Reading a nanobody interface on a response regulator, one residue at a time

The surface covered here is the start of a helix together with the loops and strand edges beside it. Greasy side chains sit in its middle, with arginines around them. It belongs to a response regulator transcription factor from Actinomycetota, a member of a family that bacteria use to turn signals into changes in gene expression. The binder is a nanobody. No laboratory binding data enter these notes: structures and outcomes alike are computed.

Target sequence: MRKRVVAYVPELIDRSKVAAAAEVTFVSNPAELASVDADLVVVDLSRPGVVDVLPQIRARTIGFGRHTQRDILDAARAAGCDEVLVRSDFFPRIRELLS
Starting nanobody: QVQLQESGGGLVQAGGSLRLSCAASGSLGSFDDLGWYRQAPGKEREQVAGIIDRSSLDYADSVKGRFTISRDNDTVYLQMNSLKPEDTAVYYCAAIKLNAILRGGVYIYWGQGTQVTVSS

This is the structural model for those sequences.
Amino acid sequence: MRKRVVAYVPELIDRSKVAAAAEVTFVSNPAELASVDADLVVVDLSRPGVVDVLPQIRARTIGFGRHTQRDILDAARAAGCDEVLVRSDFFPRIRELLS
Amino acid sequence: QVQLQESGGGLVQAGGSLRLSCAASGSLGSFDDLGWYRQAPGKEREQVAGIIDRSSLDYADSVKGRFTISRDNDTVYLQMNSLKPEDTAVYYCAAIKLNAILRGGVYIYWGQGTQVTVSS
Repeated sequence: MRKRVVAYVPELIDRSKVAAAAEVTFVSNPAELASVDADLVVVDLSRPGVVDVLPQIRARTIGFGRHTQRDILDAARAAGCDEVLVRSDFFPRIRELLS
Repeated sequence: QVQLQESGGGLVQAGGSLRLSCAASGSLGSFDDLGWYRQAPGKEREQVAGIIDRSSLDYADSVKGRFTISRDNDTVYLQMNSLKPEDTAVYYCAAIKLNAILRGGVYIYWGQGTQVTVSS
């Protein structure tokens, strides 16, 4: 059974890097993440609605954001995001993280 | 290889409108995503608007309701209404092609940029 990765990443360059790193299904609305059947969920924490949906996500979740958005990163950790990474840690490790 | 060229920038008073155009030297039909980015002095380049997978639209919160991205054949447009001084930036067109056969096959094509300056 192949690993299923679902992502909410609407920024086009970030999206393209995620798509290049793994076979990924994208959703267009963060609310959809509450009902996905996935092994791994990848989210852009900077986008509206993402932190709010985190407690409802049943899969292991990796969120990425900017180091300057400390409040968002802290809120994501408090909401139960399994890994909260700054962009400079996430993108260089993306193939490892999504494998 | 496609080349992208932006036009339509300029100086405009706050509250005004501009329409940016991005002309492609070849077909845009083979690209997965199309978008507009901007970069203000001392800031990182940021996505303003995107057409994702030929149909879904994305807008930065700061421009939602004021800017509209569209496409007509091999030209991408950005209609910018109710302009604010903070919209001042160089605006870049981007076209993104994913090579689904090869992992890591991402091609990003940028235009040369067009300056938009919004005076208060």

Both chains are numbered sequentially from their first residue, so antibody numbering schemes do not apply. In the starting model, the binder's Tyr37, Gln47, Ile52 and Ile96 gather around the target's Pro10, Leu12 and Ile13. Two salt bridges flank them: binder Asp58 with target Arg47, and binder Glu44 with target Arg66. Each variant below carries one swap, made on the best design so far.

With Asp58Asn, binding is predicted to weaken. Asp58, in CDR2, forms a salt bridge with the target's Arg47. Asn58 only grazes Pro10, and the binder's Gln47 also loses its hydrogen bond to the backbone of Pro10. Asn has no charge to offer an arginine, which probably accounts for much of the loss. Asp58 stays.

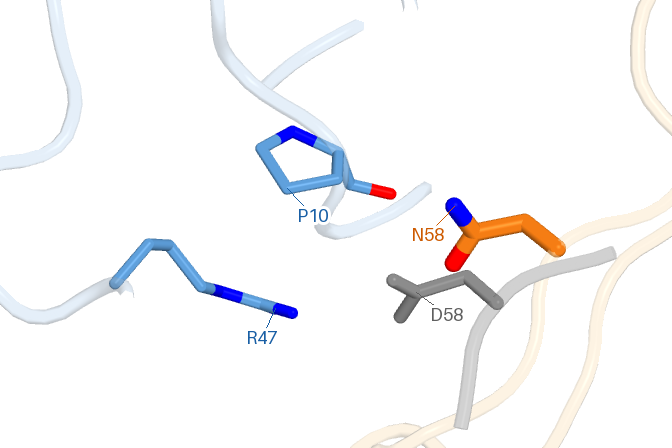
Asp58Asn, with the old side chain in gray, the new one in orange, and the target's Pro10 and Arg47 in blue. Each close-up shows one of several predicted models, with close polar atoms joined by dashes; some don't hold up in repeat predictions, and the text doesn't count them.

It is Asp33Glu that is being evaluated, and the resulting binder is predicted to be a much looser binder of the target than the best design so far. Asp33, in CDR1, rests against the target's Leu12. With Glu33 the model cannot place the complex reliably, so there are no new contacts to interpret. The charge is unchanged and only the length differs, so the extra length is the likely problem. Asp33 stays.

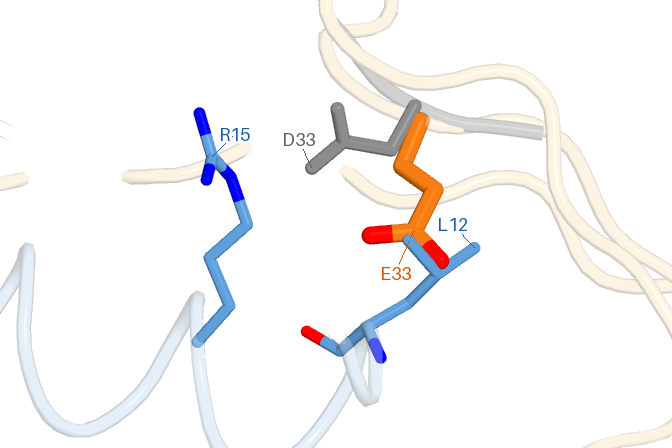
Asp33Glu laid onto the earlier design's pose, with the target's Leu12 and Arg15.

Gly50Ala yields a binder that, compared to the best design so far, is predicted to grip the target more firmly. Residue 50, in CDR2, lies lightly against Leu12 both before and after. The changes are elsewhere: Tyr37 gains a hydrogen bond to the backbone of Leu12 and lies against its side chain, and Ser56 gains a hydrogen bond to Ser28, while Gln47 and Leu98 each lose a contact. The direct contact does not explain the gain. Ala50 is carried forward.

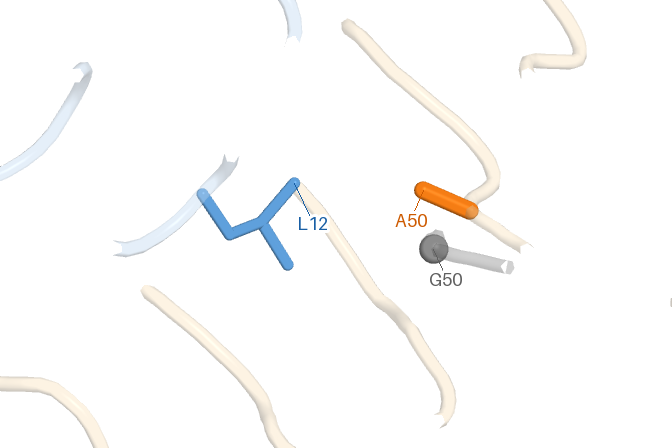
Gly50Ala, with the target's Leu12.

Consider Ile52Phe, which is predicted to improve binding. Ile52, in CDR2, sits against the target's Pro10 and Leu12. Phe52 keeps Pro10, gives up Leu12, and reaches Tyr8, Arg15 and Ser28. Next to it, Asp53 picks up a hydrogen bond to Ser28 as Ser56 loses its own. A large, flat aromatic ring plausibly suits this mixed surface by covering more of it. Phe52 is carried forward.

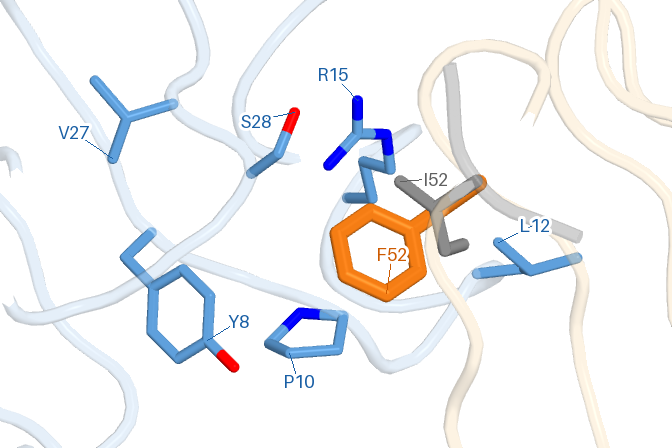
Ile52Phe, with the target's Tyr8, Pro10, Leu12, Arg15, Val27 and Ser28.

If Asp53Gln is engineered into this binder, the target is expected to find it a looser partner. Asp53, in CDR2, hydrogen-bonds to the target's Ser28. Gln53 loses that bond and makes only slight contact with Arg15 and Phe26. Phe52 also shifts its contacts, leaving Tyr8 and Ser28 for Glu11 and Leu12. The lost hydrogen bond is a likely contributor. Asp53 stays.

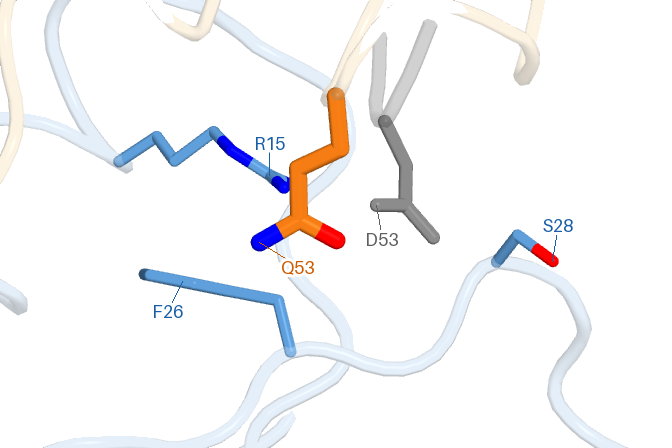
Asp53Gln, with the target's Arg15, Phe26 and Ser28.

Against the target, the Ala50Gly variant is predicted to perform on par with the best design so far. This swap undoes an earlier one, now with Phe52 in place. Ala50 sits against Leu12, and Gly50 only brushes it. Tyr37 also loses its packing on Leu12, but Asp53 gains contact with Ser28 and Leu98 with Ser16. These gains may offset the losses, and the benefit of Ala50 now looks uncertain. Ala50 stays.

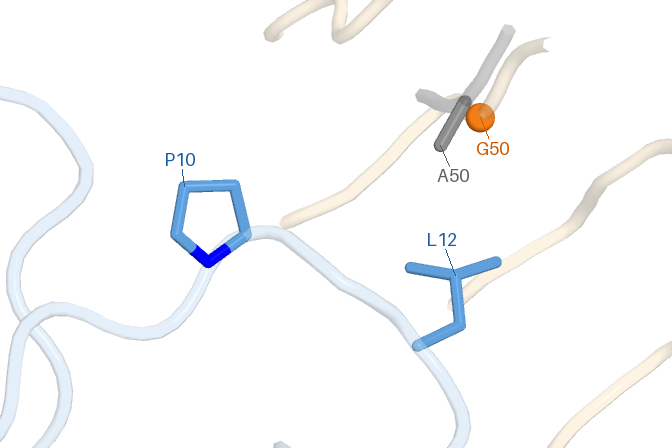
Ala50Gly, with the target's Pro10 and Leu12.

With Val106Tyr, binding is predicted to weaken. Val106, in CDR3, nestles against the target's Ser16, Ala19 and Ala20, small residues along the helix. Tyr106 keeps Ser16 and Ala19 but loses Ala20, and Leu98 loses Phe26. The bulkier side chain may simply fit less well against so small-featured a surface. Val106 stays.

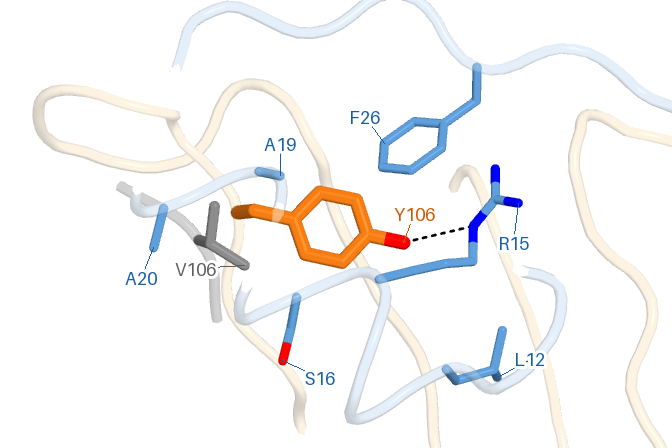
Val106Tyr, with the target's Leu12, Arg15, Ser16, Ala19, Ala20 and Phe26.

It is Gly35Val that is being evaluated, and the resulting binder is predicted to be a far looser binder of the target than the best design so far. Gly35, in CDR1, just meets Leu12. Val35 sits squarely against it, yet Tyr37 loses its hydrogen bond to the Leu12 backbone, Ala50 loses Leu12 and Phe52 loses Tyr8. The added bulk probably displaces better contacts than it brings. Gly35 stays.

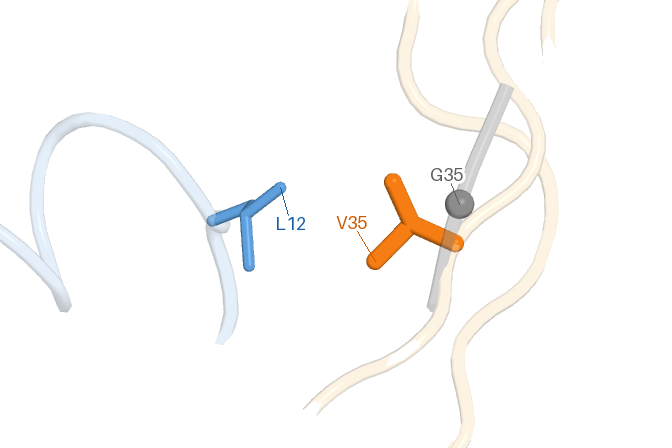
Gly35Val, with the target's Leu12.

Asn99Ser yields a binder that, compared to the best design so far, is predicted to grip the target more firmly. Residue 99, in CDR3, has no lasting contact with the target as either Asn or Ser. Elsewhere in the loop, Tyr107 now lies against Ser16 and Ala20, while Leu98 loses Phe26. The effect must be indirect, and the contacts do not show how it arises. Ser99 is carried forward.

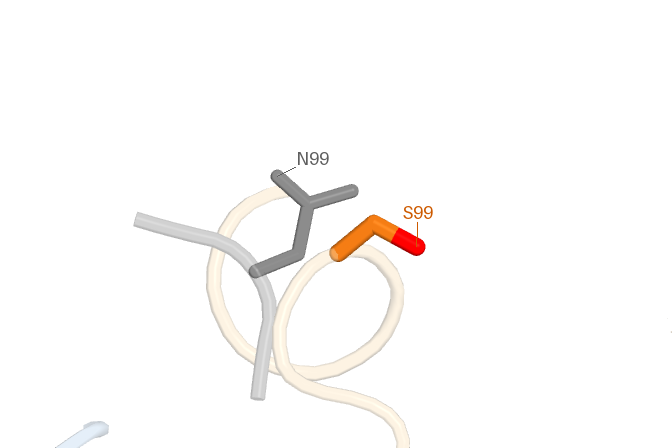
Asn99Ser, with no target residue close enough to be drawn.

Consider Asp32Asn, which is predicted to worsen binding. Residue 32, in CDR1, makes no lasting contact before or after. Around it, Asp33 loses its packing on Arg15, Phe52 loses Tyr8 and Ile101 loses Ser16, while Val106 gains Ser16. The swap removes a negative charge, but whether that causes these changes is not clear from the contacts. Asp32 stays.

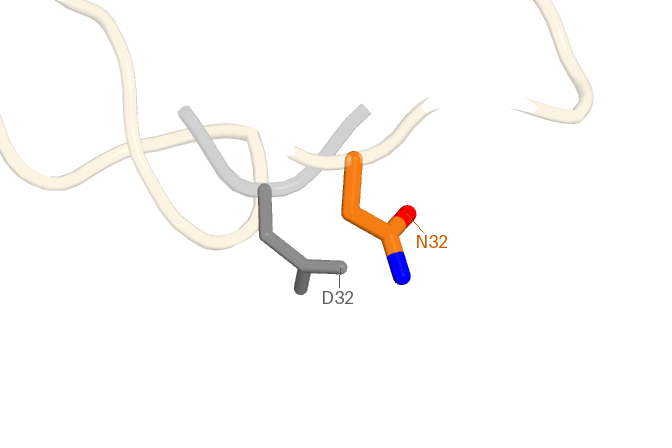
Asp32Asn, with no target residue close enough to be drawn.

If Gly35Ser is engineered into this binder, the target is expected to find it a much looser partner. Ser35 rests against Leu12, but the whole pose shifts. Asp33 and Ala50 lose Leu12 and Phe52 loses Tyr8; Phe52 gains Glu11 and Leu12, and Val106 gains Ser16. Ser is small and polar where Val is greasy, yet both fare badly, which suggests that there is little room for any side chain here. Gly35 stays.

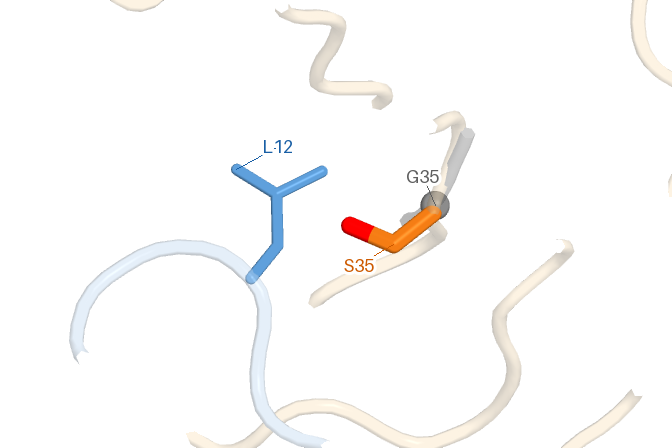
Gly35Ser, with the target's Leu12.

Against the target, the Arg103Ile variant is predicted to perform worse than the best design so far. Arg103, in CDR3, has no steady partner on the target. Ile103 finds one in Ala22, a greasy contact that looks attractive alone. Meanwhile Ile96 and Ile101 lose Ser16, and Tyr107 loses Ala20. The new contact apparently does not repay those losses. Arg103 stays.

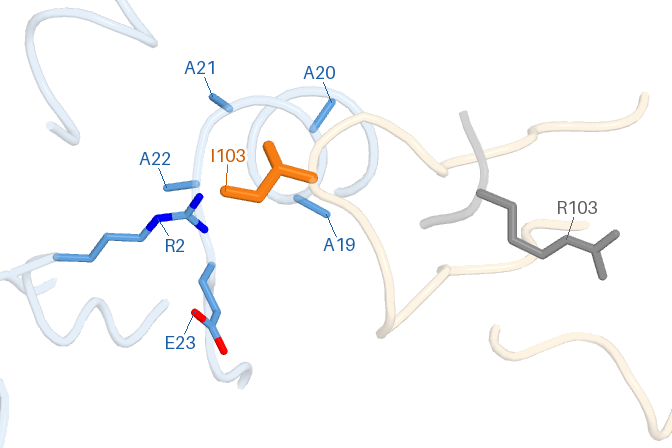
Arg103Ile, with the old binder laid onto the new pose and the target's Arg2, Ala19, Ala20, Ala21, Ala22 and Glu23.

With Phe52Leu, binding is predicted to weaken. Phe52 spans Tyr8, Pro10, Arg15 and Ser28. Leu52 keeps only Pro10 and Arg15, while Ala50 loses Leu12 and Tyr107 loses Ser16. Leu is greasy too but smaller and not aromatic, so it probably covers too little, in line with the earlier result for Ile at this position. Phe52 stays.

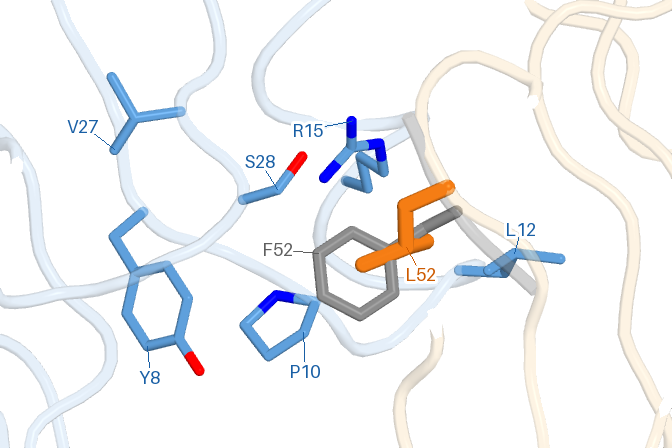
Phe52Leu, with the target's Tyr8, Pro10, Leu12, Arg15, Val27 and Ser28.

It is Arg54Gly that is being evaluated, and the resulting binder is predicted to be as tight a binder of the target as the best design so far. Arg54, in CDR2, has no steady contact, and neither does Gly54. Next door, Asp53 gains packing on Ser28 and a hydrogen bond to its backbone, without a visible benefit overall. The arginine seems to contribute little. Arg54 stays.

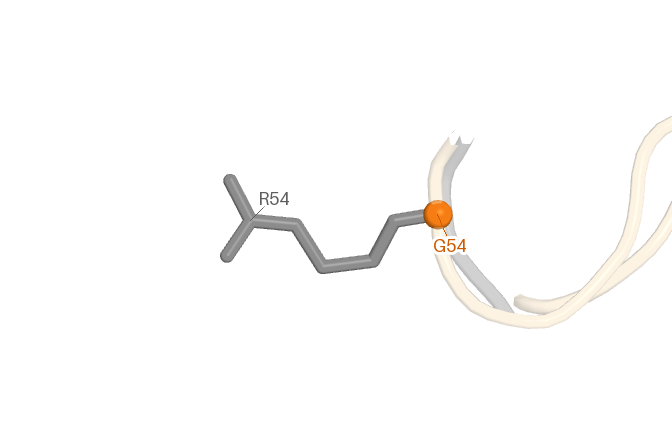
Arg54Gly, with no target residue close enough to be drawn.

Ser56Leu yields a binder that, compared to the best design so far, is predicted to grip the target far less firmly. Ser56, in CDR2, lightly touches Ser28; Leu56 lightly touches Ser28 and Arg15. Asp33 loses both its packing on Arg15 and its salt bridge with it, and Tyr37 loses its hydrogen bond to the Leu12 backbone. Phe52 gains Leu12 and Val106 gains Ser16. A bulky, greasy side chain probably suits this polar spot poorly. Ser56 stays.

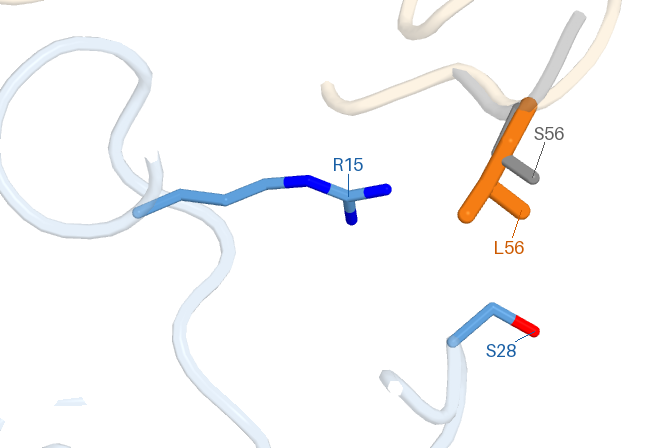
Ser56Leu, with the old binder laid onto the new pose and the target's Arg15 and Ser28.

Consider Tyr107Ser, which is predicted to leave binding alone. Tyr107, in CDR3, lies against Ser16 and Ala20. Ser107 keeps only a faint touch on Ser16. The ring's contacts therefore seem to be worth little in this model. Tyr107 stays.

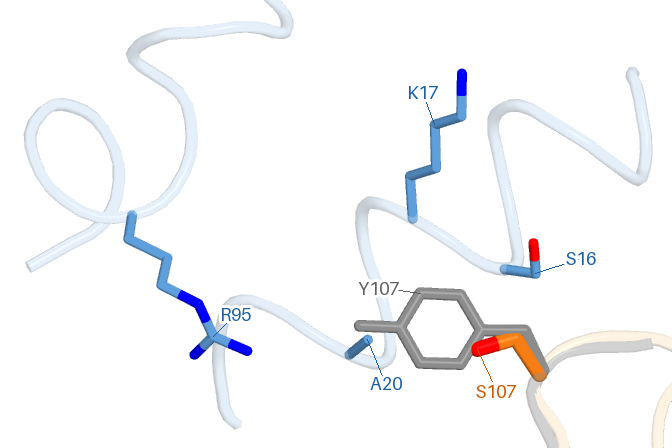
Tyr107Ser, with the target's Ser16, Lys17, Ala20 and Arg95.

If Tyr107Arg is engineered into this binder, the target is expected to find it a looser partner. Arg107 has no steady contact, and Ile101 lets go of Ser16, Ala19 and Ala20, although Leu98 gains Phe26 and Ile108 gains Leu12. Since neutral Ser is tolerated here, the positive charge may be the trouble, with the target's Lys17 and Arg95 in the neighborhood. Tyr107 stays.

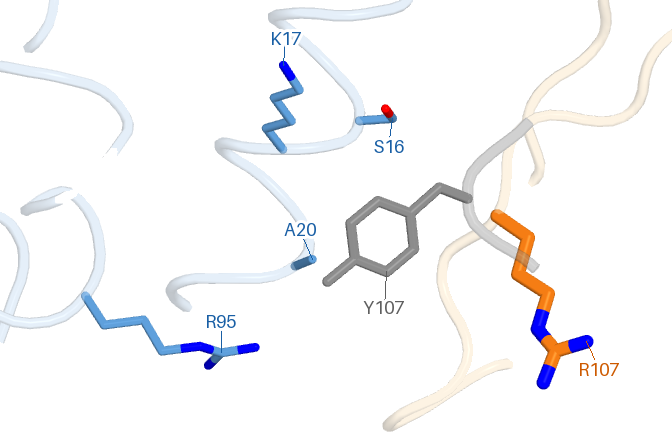
Tyr107Arg, with the target's Ser16, Lys17, Ala20 and Arg95.

The best design overall carries Gly50Ala, Ile52Phe and Asn99Ser, and is predicted to bind far better than the start.

Final nanobody: QVQLQESGGGLVQAGGSLRLSCAASGSLGSFDDLGWYRQAPGKEREQVAAIFDRSSLDYADSVKGRFTISRDNDTVYLQMNSLKPEDTAVYYCAAIKLSAILRGGVYIYWGQGTQVTVSS

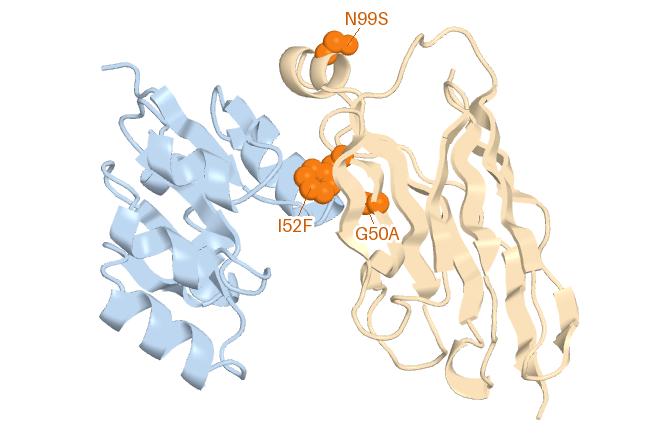
The whole final complex, with the target in pale blue, the binder in pale orange, and the side chains that differ from the start as orange spheres.

What does this target want from a binder? The predictions favor short acidic side chains facing its arginines: Asp58 for Arg47, and Asp33 for Arg15, where the longer Glu fares badly. At position 52 they favor an aromatic ring, with Phe ahead of both Ile and Leu. Beside it, Asp53 serves Ser28 better than Gln does, and position 56 should keep its small, polar Ser rather than take Leu.

Room is scarce near Leu12. Position 35 should remain Gly, and position 50 should be small, though the preference for Ala over Gly is unsettled. Along the helix, Val106 is favored over Tyr, while position 107 accepts Tyr or Ser but not Arg. Tyr37, Glu44 and Gln47 hold central contacts in the final model, but no swap tests them.

Some positions matter without touching the target. Ser99, Asp32 and Arg103 are each favored over the one alternative tried, for reasons the contacts leave open, while Arg54 looks free to change. The general caution is to avoid judging a swap by its own new contact: Val35, Ser35 and Ile103 all gain one, and all are predicted to bind worse.